User: The target is a plasmid stabilization system protein from Gammaproteobacteria.

Target sequence: MEKQVTFEYTLTVKLCIDTIAGFLRRVDVEPRPVIADILTEFERTVGQFPLGCQICPELLKIGCARYREFNHAEGYRVLYSVDGTLVTAHAVLSHRQDIQQLLFKRLIMV

Starting minibinder: SPVFSLSELLKLWLKPEFEKIKALMAQLPPEQREKYEKMLEIAKEAADRGDEKETLAIVAEAPKELIEAIKAQNQ

Here is the predicted structure of the unmutated complex.
């Protein structure tokens, strides 16, 4: 009955986490609990309802429906895709980053 | 392009913290390392399970204790 969701993370997610951690340190916020909470809540929510989060609106506007976004508190987003029971996280965005930066750096494919 | 499980992502992200603990342990006599070897093993097992909160708690606590132990040794 219950299908187990499997999660995987791209190297881009690691780079995104490093960038977010750097910003948080510069404003004297401990980054590790923030990042841990993002990952915990992402897997909890998406593991229950992989198709429950909206398709990324910015990408949908340009004709790409491959990516959904999980919205975390404080404006972080996890950009992910679903293939059956496989969930792939492609990027973690802060409110200071947008989809155009990811496309410019070729960190996601449309 | 490479992908990682949550456990692999945690290990990659927290590798510098694990290396810091190992470096501090090396500054103690071998007979005083057992507690911290156990803490490191517990942190590794937590990372293997994808338990980011437990992993982070240990990597934050262990260096503090190790620094105090090294100071006590040098008195």

Reply: All structures and binding changes here are computed predictions, not laboratory measurements.

User: Binder Trp13, in helix 1, rests against target Ile17, Arg32 and Ile35. Is Trp13→Lys favourable for binding?

Reply: No, it is predicted to be unfavourable. No reliable bound structure emerges, but lysine probably cannot cover the two isoleucines as the broad indole ring does.

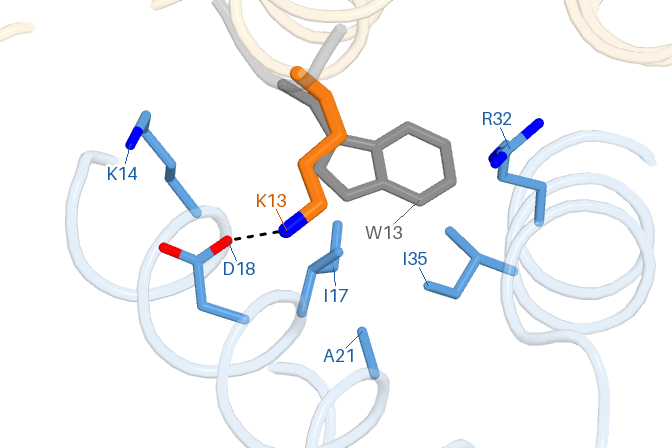
Trp13→Lys near target Ile17, Arg32 and Ile35, with the old side chain gray, the new one orange and target residues blue. The close-ups each come from a single predicted structure, whose polar contacts are dashed; the description keeps to bonds found in a majority of the models.

User: Binder Ser5, in the opening loop, only grazes target Phe7 and Tyr9. Does the Ser5→Phe variant bind more tightly or more loosely?

Reply: More loosely, by prediction, and its placement is uncertain. A bulky ring may not fit where the loop enters helix 1.

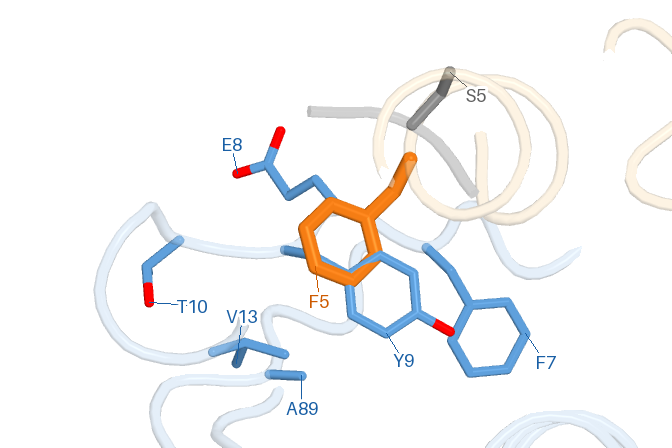
Ser5→Phe overlaid on the parent pose, near target Phe7, Glu8 and Tyr9.

User: How does Trp13→Asp, replacing the ring against target Ile17, Arg32 and Ile35, affect the favourability of binding?

Reply: It goes down in the prediction, with no dependable pose. Aspartate could in principle pair with target Arg32, but like lysine it likely leaves the hydrophobic patch uncovered.

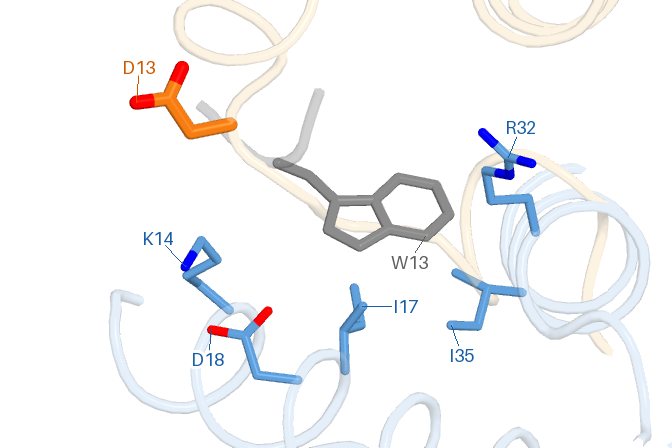
Trp13→Asp overlaid on the parent pose, near target Ile17, Arg32 and Ile35.

User: Binder loop residue Val3 touches target Glu8, while Glu52 in helix 3 meets target Ala36 and hydrogen-bonds to Thr40. How does Val3→Met/Glu52→Arg stack up against the parent sequence?

Reply: Behind it in predicted binding, so the start remains the parent sequence. The complex is too uncertain to explain why, and neither substitution can be singled out.

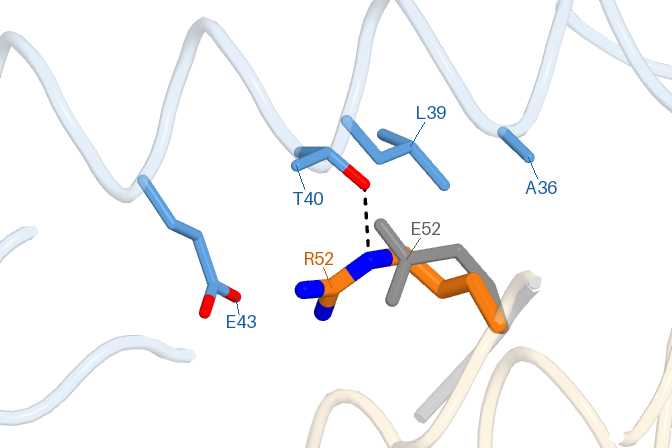
Glu52→Arg near target Ala36, Leu39, Thr40 and Glu43.

User: Binder Leu9, in helix 1, lies against target Tyr9 and Lys14. Is Leu9→Phe favourable?

Reply: Yes, it is predicted to be, and it carries forward. Phenylalanine keeps both contacts and adds target Val13, Ile17 and Leu39, apparently filling a hydrophobic pocket more completely. Binder Glu52 also reaches target Leu39, and binder Leu56 reaches target Pro33.

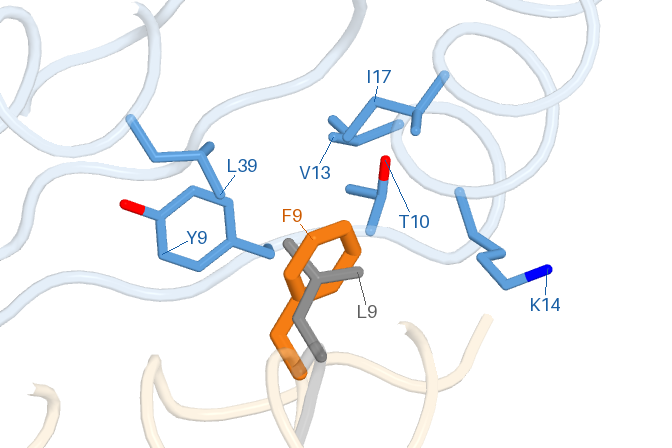
Leu9→Phe among target Tyr9, Val13, Lys14, Ile17 and Leu39.

User: In binder helix 1, Leu6 touches target Tyr9 and Glu43, and Glu17 forms a salt bridge with target Arg32. Does Leu6→Val/Glu17→Tyr tighten or loosen binding?

Reply: It tightens predicted binding, and both substitutions join the parent sequence. Val6 adds target Phe7 to its neighbours, while Tyr17 lies against target Arg32 without the salt bridge. Binder Pro2 gains a backbone hydrogen bond to target Leu11, though binder Glu52 loses some contact with target Thr40 and sits near the like-charged Glu43. Better packing may outweigh those costs, but each substitution's share is unknown.

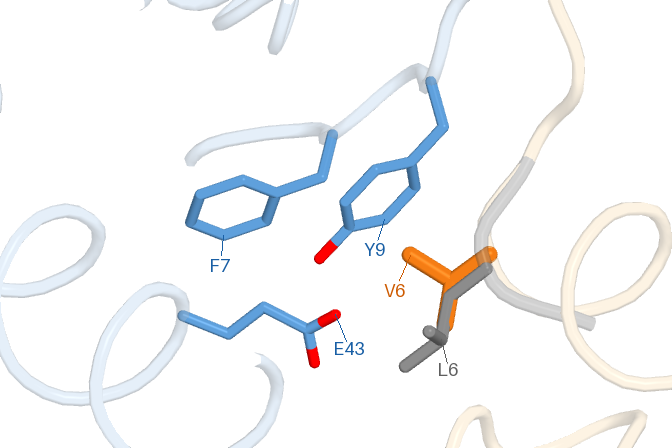
Leu6→Val beside target Phe7, Tyr9 and Glu43.

User: Binder Leu56, in helix 3, contacts target Arg32 and Pro33. What does Leu56→Arg do to the favourability of binding?

Reply: It is predicted to fall sharply, leaving no trustworthy pose. A long, positive side chain probably crowds and repels target Arg32.

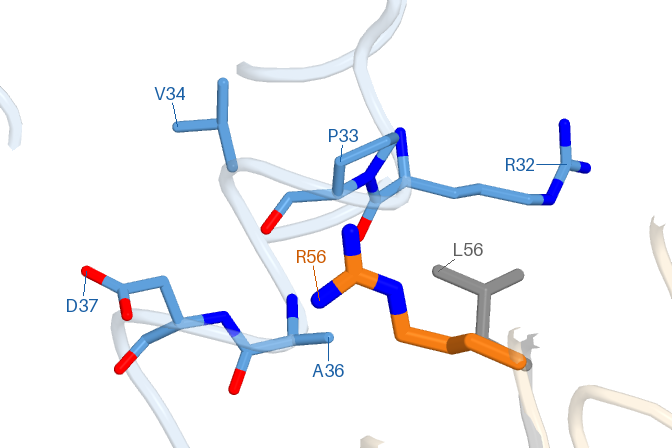
Leu56→Arg overlaid on the parent pose, near target Arg32, Pro33 and Ala36.

User: Binder loop residue Pro2 sits against target Leu11, and their backbones hydrogen-bond. How does Pro2→Ala compare with the parent sequence?

Reply: Far behind in computed binding, with its position unresolved. Proline's ring may hold the loop in shape for that backbone pairing while also covering the leucine.

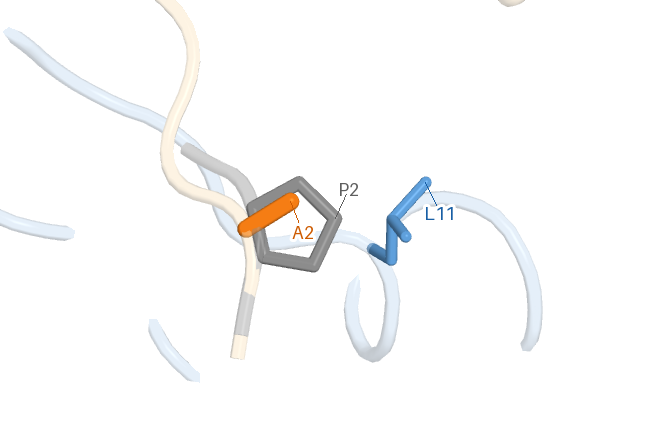
Pro2→Ala beside target Leu11.

User: Binder Leu12, in helix 1, touches target Lys14, and binder Leu56 touches target Arg32 and Pro33. Is Leu12→Ile/Leu56→Ile favourable?

Reply: No, the prediction is strongly unfavourable. Ile12 still meets target Lys14, and Ile56 meets target Arg32 and Ala36. However, hydrogen bonds disappear between binder Pro2 and target Leu11, and between binder Glu52 and target Thr40. Branching close to the backbone may shift the helices, though either substitution could be responsible.

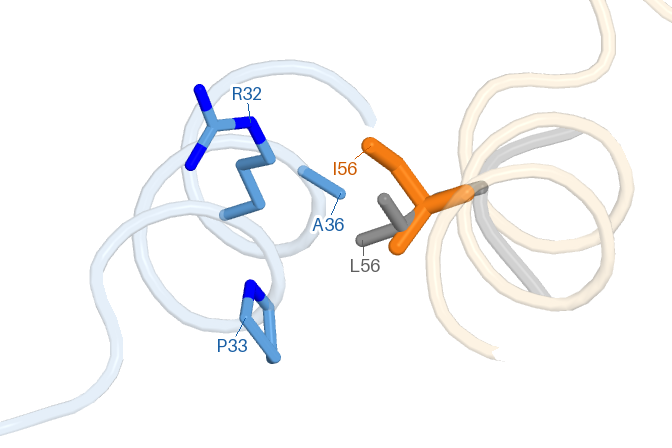
Leu56→Ile near target Arg32, Pro33 and Ala36.

User: Binder Trp13 now touches target Ala36 and Leu39 as well as Ile17, Arg32 and Ile35. In this background, does Trp13→Lys bind more tightly or more loosely?

Reply: Much more loosely, as modelled, again without a reliable complex. The substitutions carried forward seem unable to make up for losing the indole.

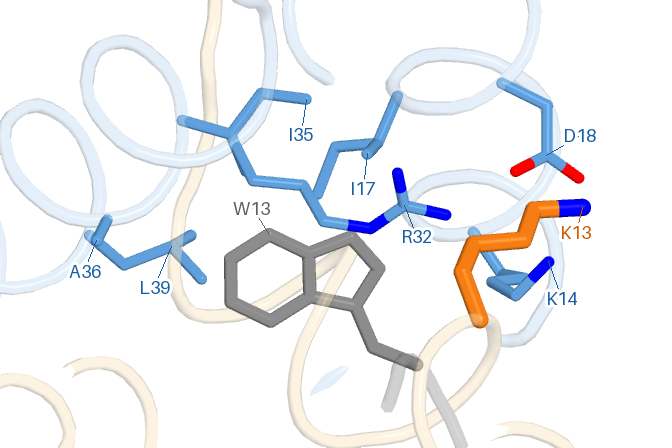
Trp13→Lys overlaid on the parent pose, near target Ile17, Arg32, Ile35 and Leu39.

User: Binder Phe9 occupies the pocket around target Val13, Ile17 and Leu39. Lys53, in binder helix 3, touches target Thr40 and forms a salt bridge with Asp37. How does Phe9→Tyr/Lys53→Arg affect binding favourability?

Reply: It drops steeply in the prediction, and the new contacts are uncertain. Burying a hydroxyl in a nonpolar pocket could be costly, but the arginine may also contribute.

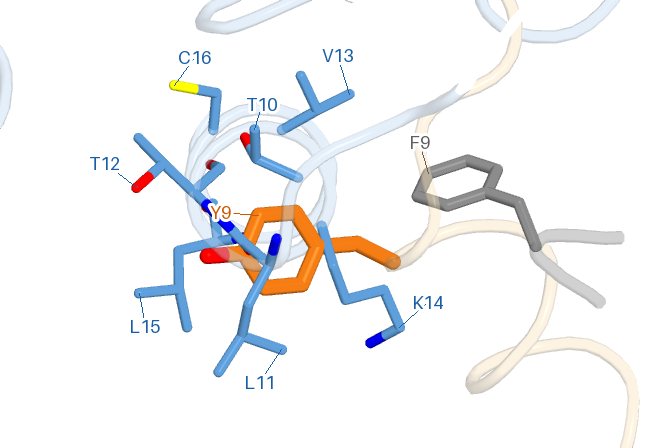
Phe9→Tyr overlaid on the parent pose, near target Thr10, Val13 and Lys14.

User: Binder Tyr17 lies against target Arg32. Where does Tyr17→Asn stand against the parent sequence?

Reply: Far behind in predicted binding, with no settled arrangement. Asparagine offers neither tyrosine's aromatic face nor glutamate's charge, so it probably has little hold on the arginine.

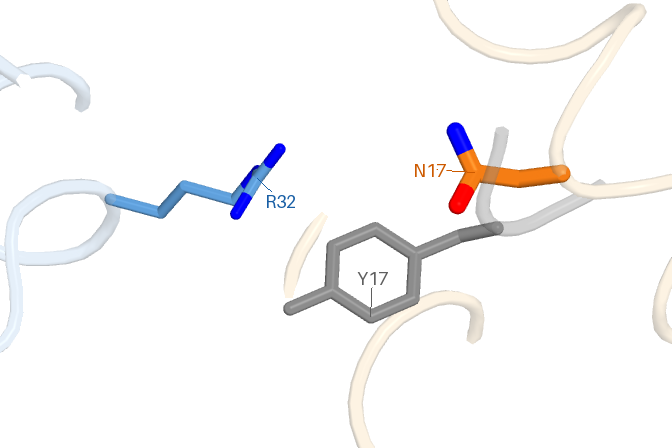
Tyr17→Asn overlaid on the parent pose, beside target Arg32.

User: Binder Leu14, in helix 1, only brushes target Arg32. Is Leu14→Phe a favourable change?

Reply: No, it is computed to be very unfavourable, and the binder cannot be placed reliably. So slight an original contact does not explain the loss.

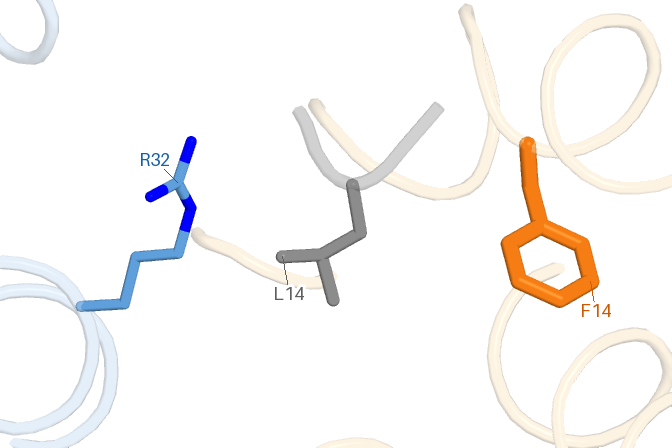
Leu14→Phe overlaid on the parent pose, beside target Arg32.

User: Binder loop residue Phe4 pairs its backbone with target Tyr9 and covers target Thr10 and Leu11. Is binding tighter or looser with Phe4→His?

Reply: Much looser, by prediction, with no clear pose. The smaller, more polar ring probably covers this stretch poorly, which may also unsettle the backbone pairing.

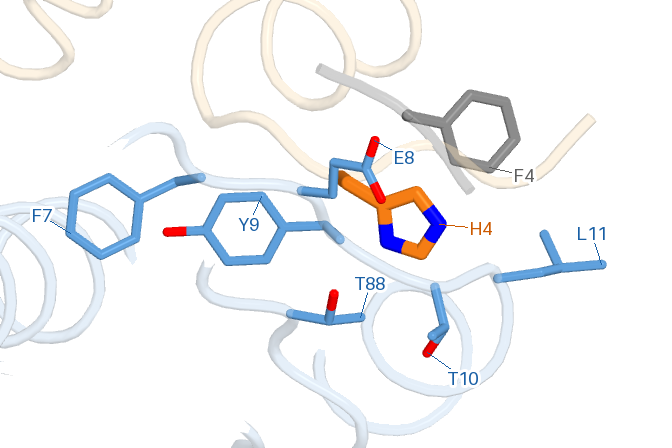
Phe4→His overlaid on the parent pose, near target Tyr9, Thr10 and Leu11.

User: Binder Phe9 and Trp13 share the surface around target Ile17 and Leu39. What happens to binding favourability with Phe9→Leu/Trp13→Val?

Reply: It is predicted to go far down, and no convincing complex forms. Shrinking both side chains likely hollows out the hydrophobic centre, consistent with the single substitutions at each position.

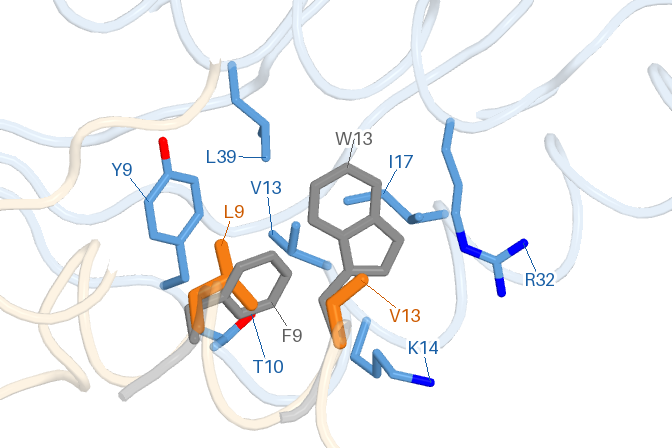
Phe9→Leu/Trp13→Val overlaid on the parent pose, near target Val13, Ile17, Arg32 and Leu39.

User: Binder Phe4 covers target Thr10 and Leu11, while binder Lys53 meets target Asp37 and Thr40. How does Phe4→Tyr/Lys53→Gln stack up?

Reply: Far behind the parent sequence in modelled binding. Tyr4 keeps the backbone bond and target Leu11 but loses Thr10. Gln53 touches only target Ala36, giving up the salt bridge, and binder Glu52 loses its hydrogen bond to target Thr40. Losses at either site could account for the result.

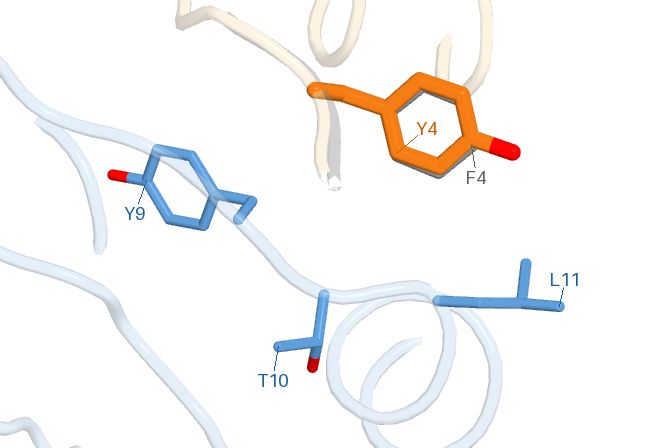
Phe4→Tyr beside target Tyr9, Thr10 and Leu11.

User: Binder Glu52 touches target Ala36 and Leu39, hydrogen-bonds to Thr40 and lies near Glu43. Pro63, also in binder helix 3, has no consistent target contact. Is Glu52→Ala/Pro63→Glu favourable?

Reply: Yes, according to the prediction, and both carry forward. Ala52 touches target Ala36, Glu63 has no steady partner, and binder Val6 loses target Tyr9. Alanine may relieve repulsion from target Glu43 without the bulk of the earlier arginine, and replacing proline may steady the helix. The two effects cannot be separated.

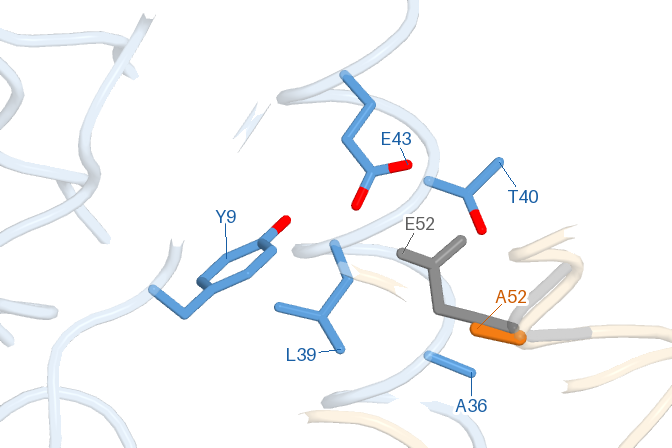
Glu52→Ala near target Ala36, Leu39, Thr40 and Glu43.

User: Binder Leu56 still rests on target Arg32 and Pro33. Does the Leu56→Ala variant bind more tightly or more loosely?

Reply: More tightly, as predicted, and it becomes the parent sequence. Ala56 only skims target Arg32 and Ala36. Elsewhere, binder Leu14 settles against target Arg32, binder Tyr17 hydrogen-bonds to target Arg25, and binder Ala52 reaches target Leu39. A small residue probably lets its neighbours seat better, which also fits the poorer variants containing arginine or isoleucine here.

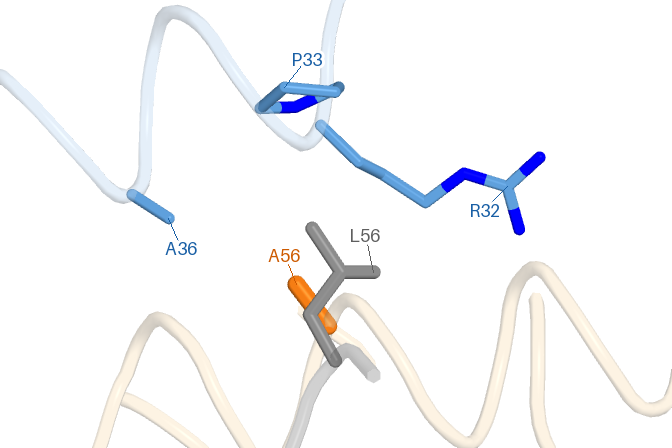
Leu56→Ala near target Arg32, Pro33 and Ala36.

User: Binder Val3 now lies against target Glu8 and Thr10. How does Val3→Arg affect binding favourability?

Reply: It is essentially unaffected in the prediction, so valine stays. Arg3 keeps both contacts, reaches target Thr88 and forms a salt bridge with Glu8, while binder Pro2 loses its packing against target Leu11. The gains and the loss may cancel.

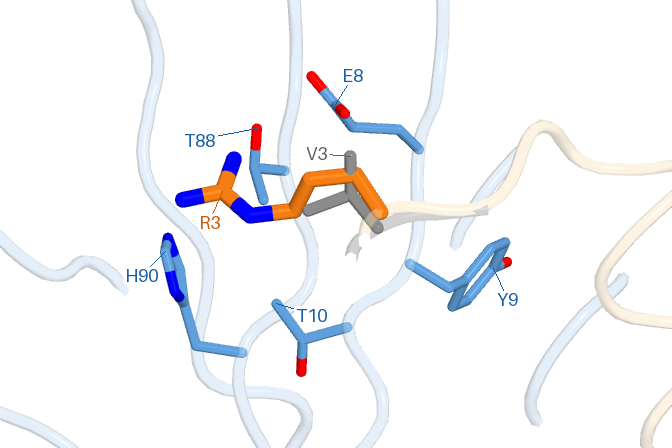
Val3→Arg near target Glu8, Thr10 and Thr88.

User: Which variant ranks highest overall?

Reply: The one carrying Leu6→Val/Leu9→Phe/Glu17→Tyr/Glu52→Ala/Leu56→Ala/Pro63→Glu. It is predicted to bind far better than the start, with a confidently modelled interface in which binder Glu63 now forms a salt bridge with target Arg32.

Final sequence: SPVFSVSEFLKLWLKPYFEKIKALMAQLPPEQREKYEKMLEIAKEAADRGDAKETAAIVAEAEKELIEAIKAQNQ

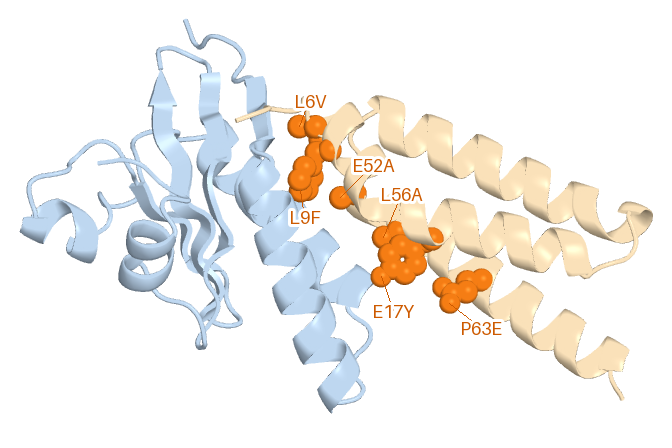
The whole final complex, with the target pale blue, the binder pale orange and side chains that differ from the start as orange spheres.

User: What does this target want from a binder?

Reply: The predictions favour an aromatic centre, with binder Phe9 and Trp13 covering the hydrophobic surface around target Ile17 and Leu39. On one side, binder Pro2 and Phe4 supply nonpolar packing and backbone hydrogen bonds along target Tyr9 to Leu11. On the other, binder Tyr17 engages target Arg25 and Arg32. In helix 3 they favour small residues at 56 and probably 52, with Lys53 facing target Asp37, although the evidence at 52 and 53 comes only from paired substitutions.

They disfavour charged or small residues at binder position 13, alanine at 2, histidine at 4, asparagine at 17, phenylalanine at 5 or 14, and arginine at 56. An extra salt bridge from position 3 brings no predicted gain.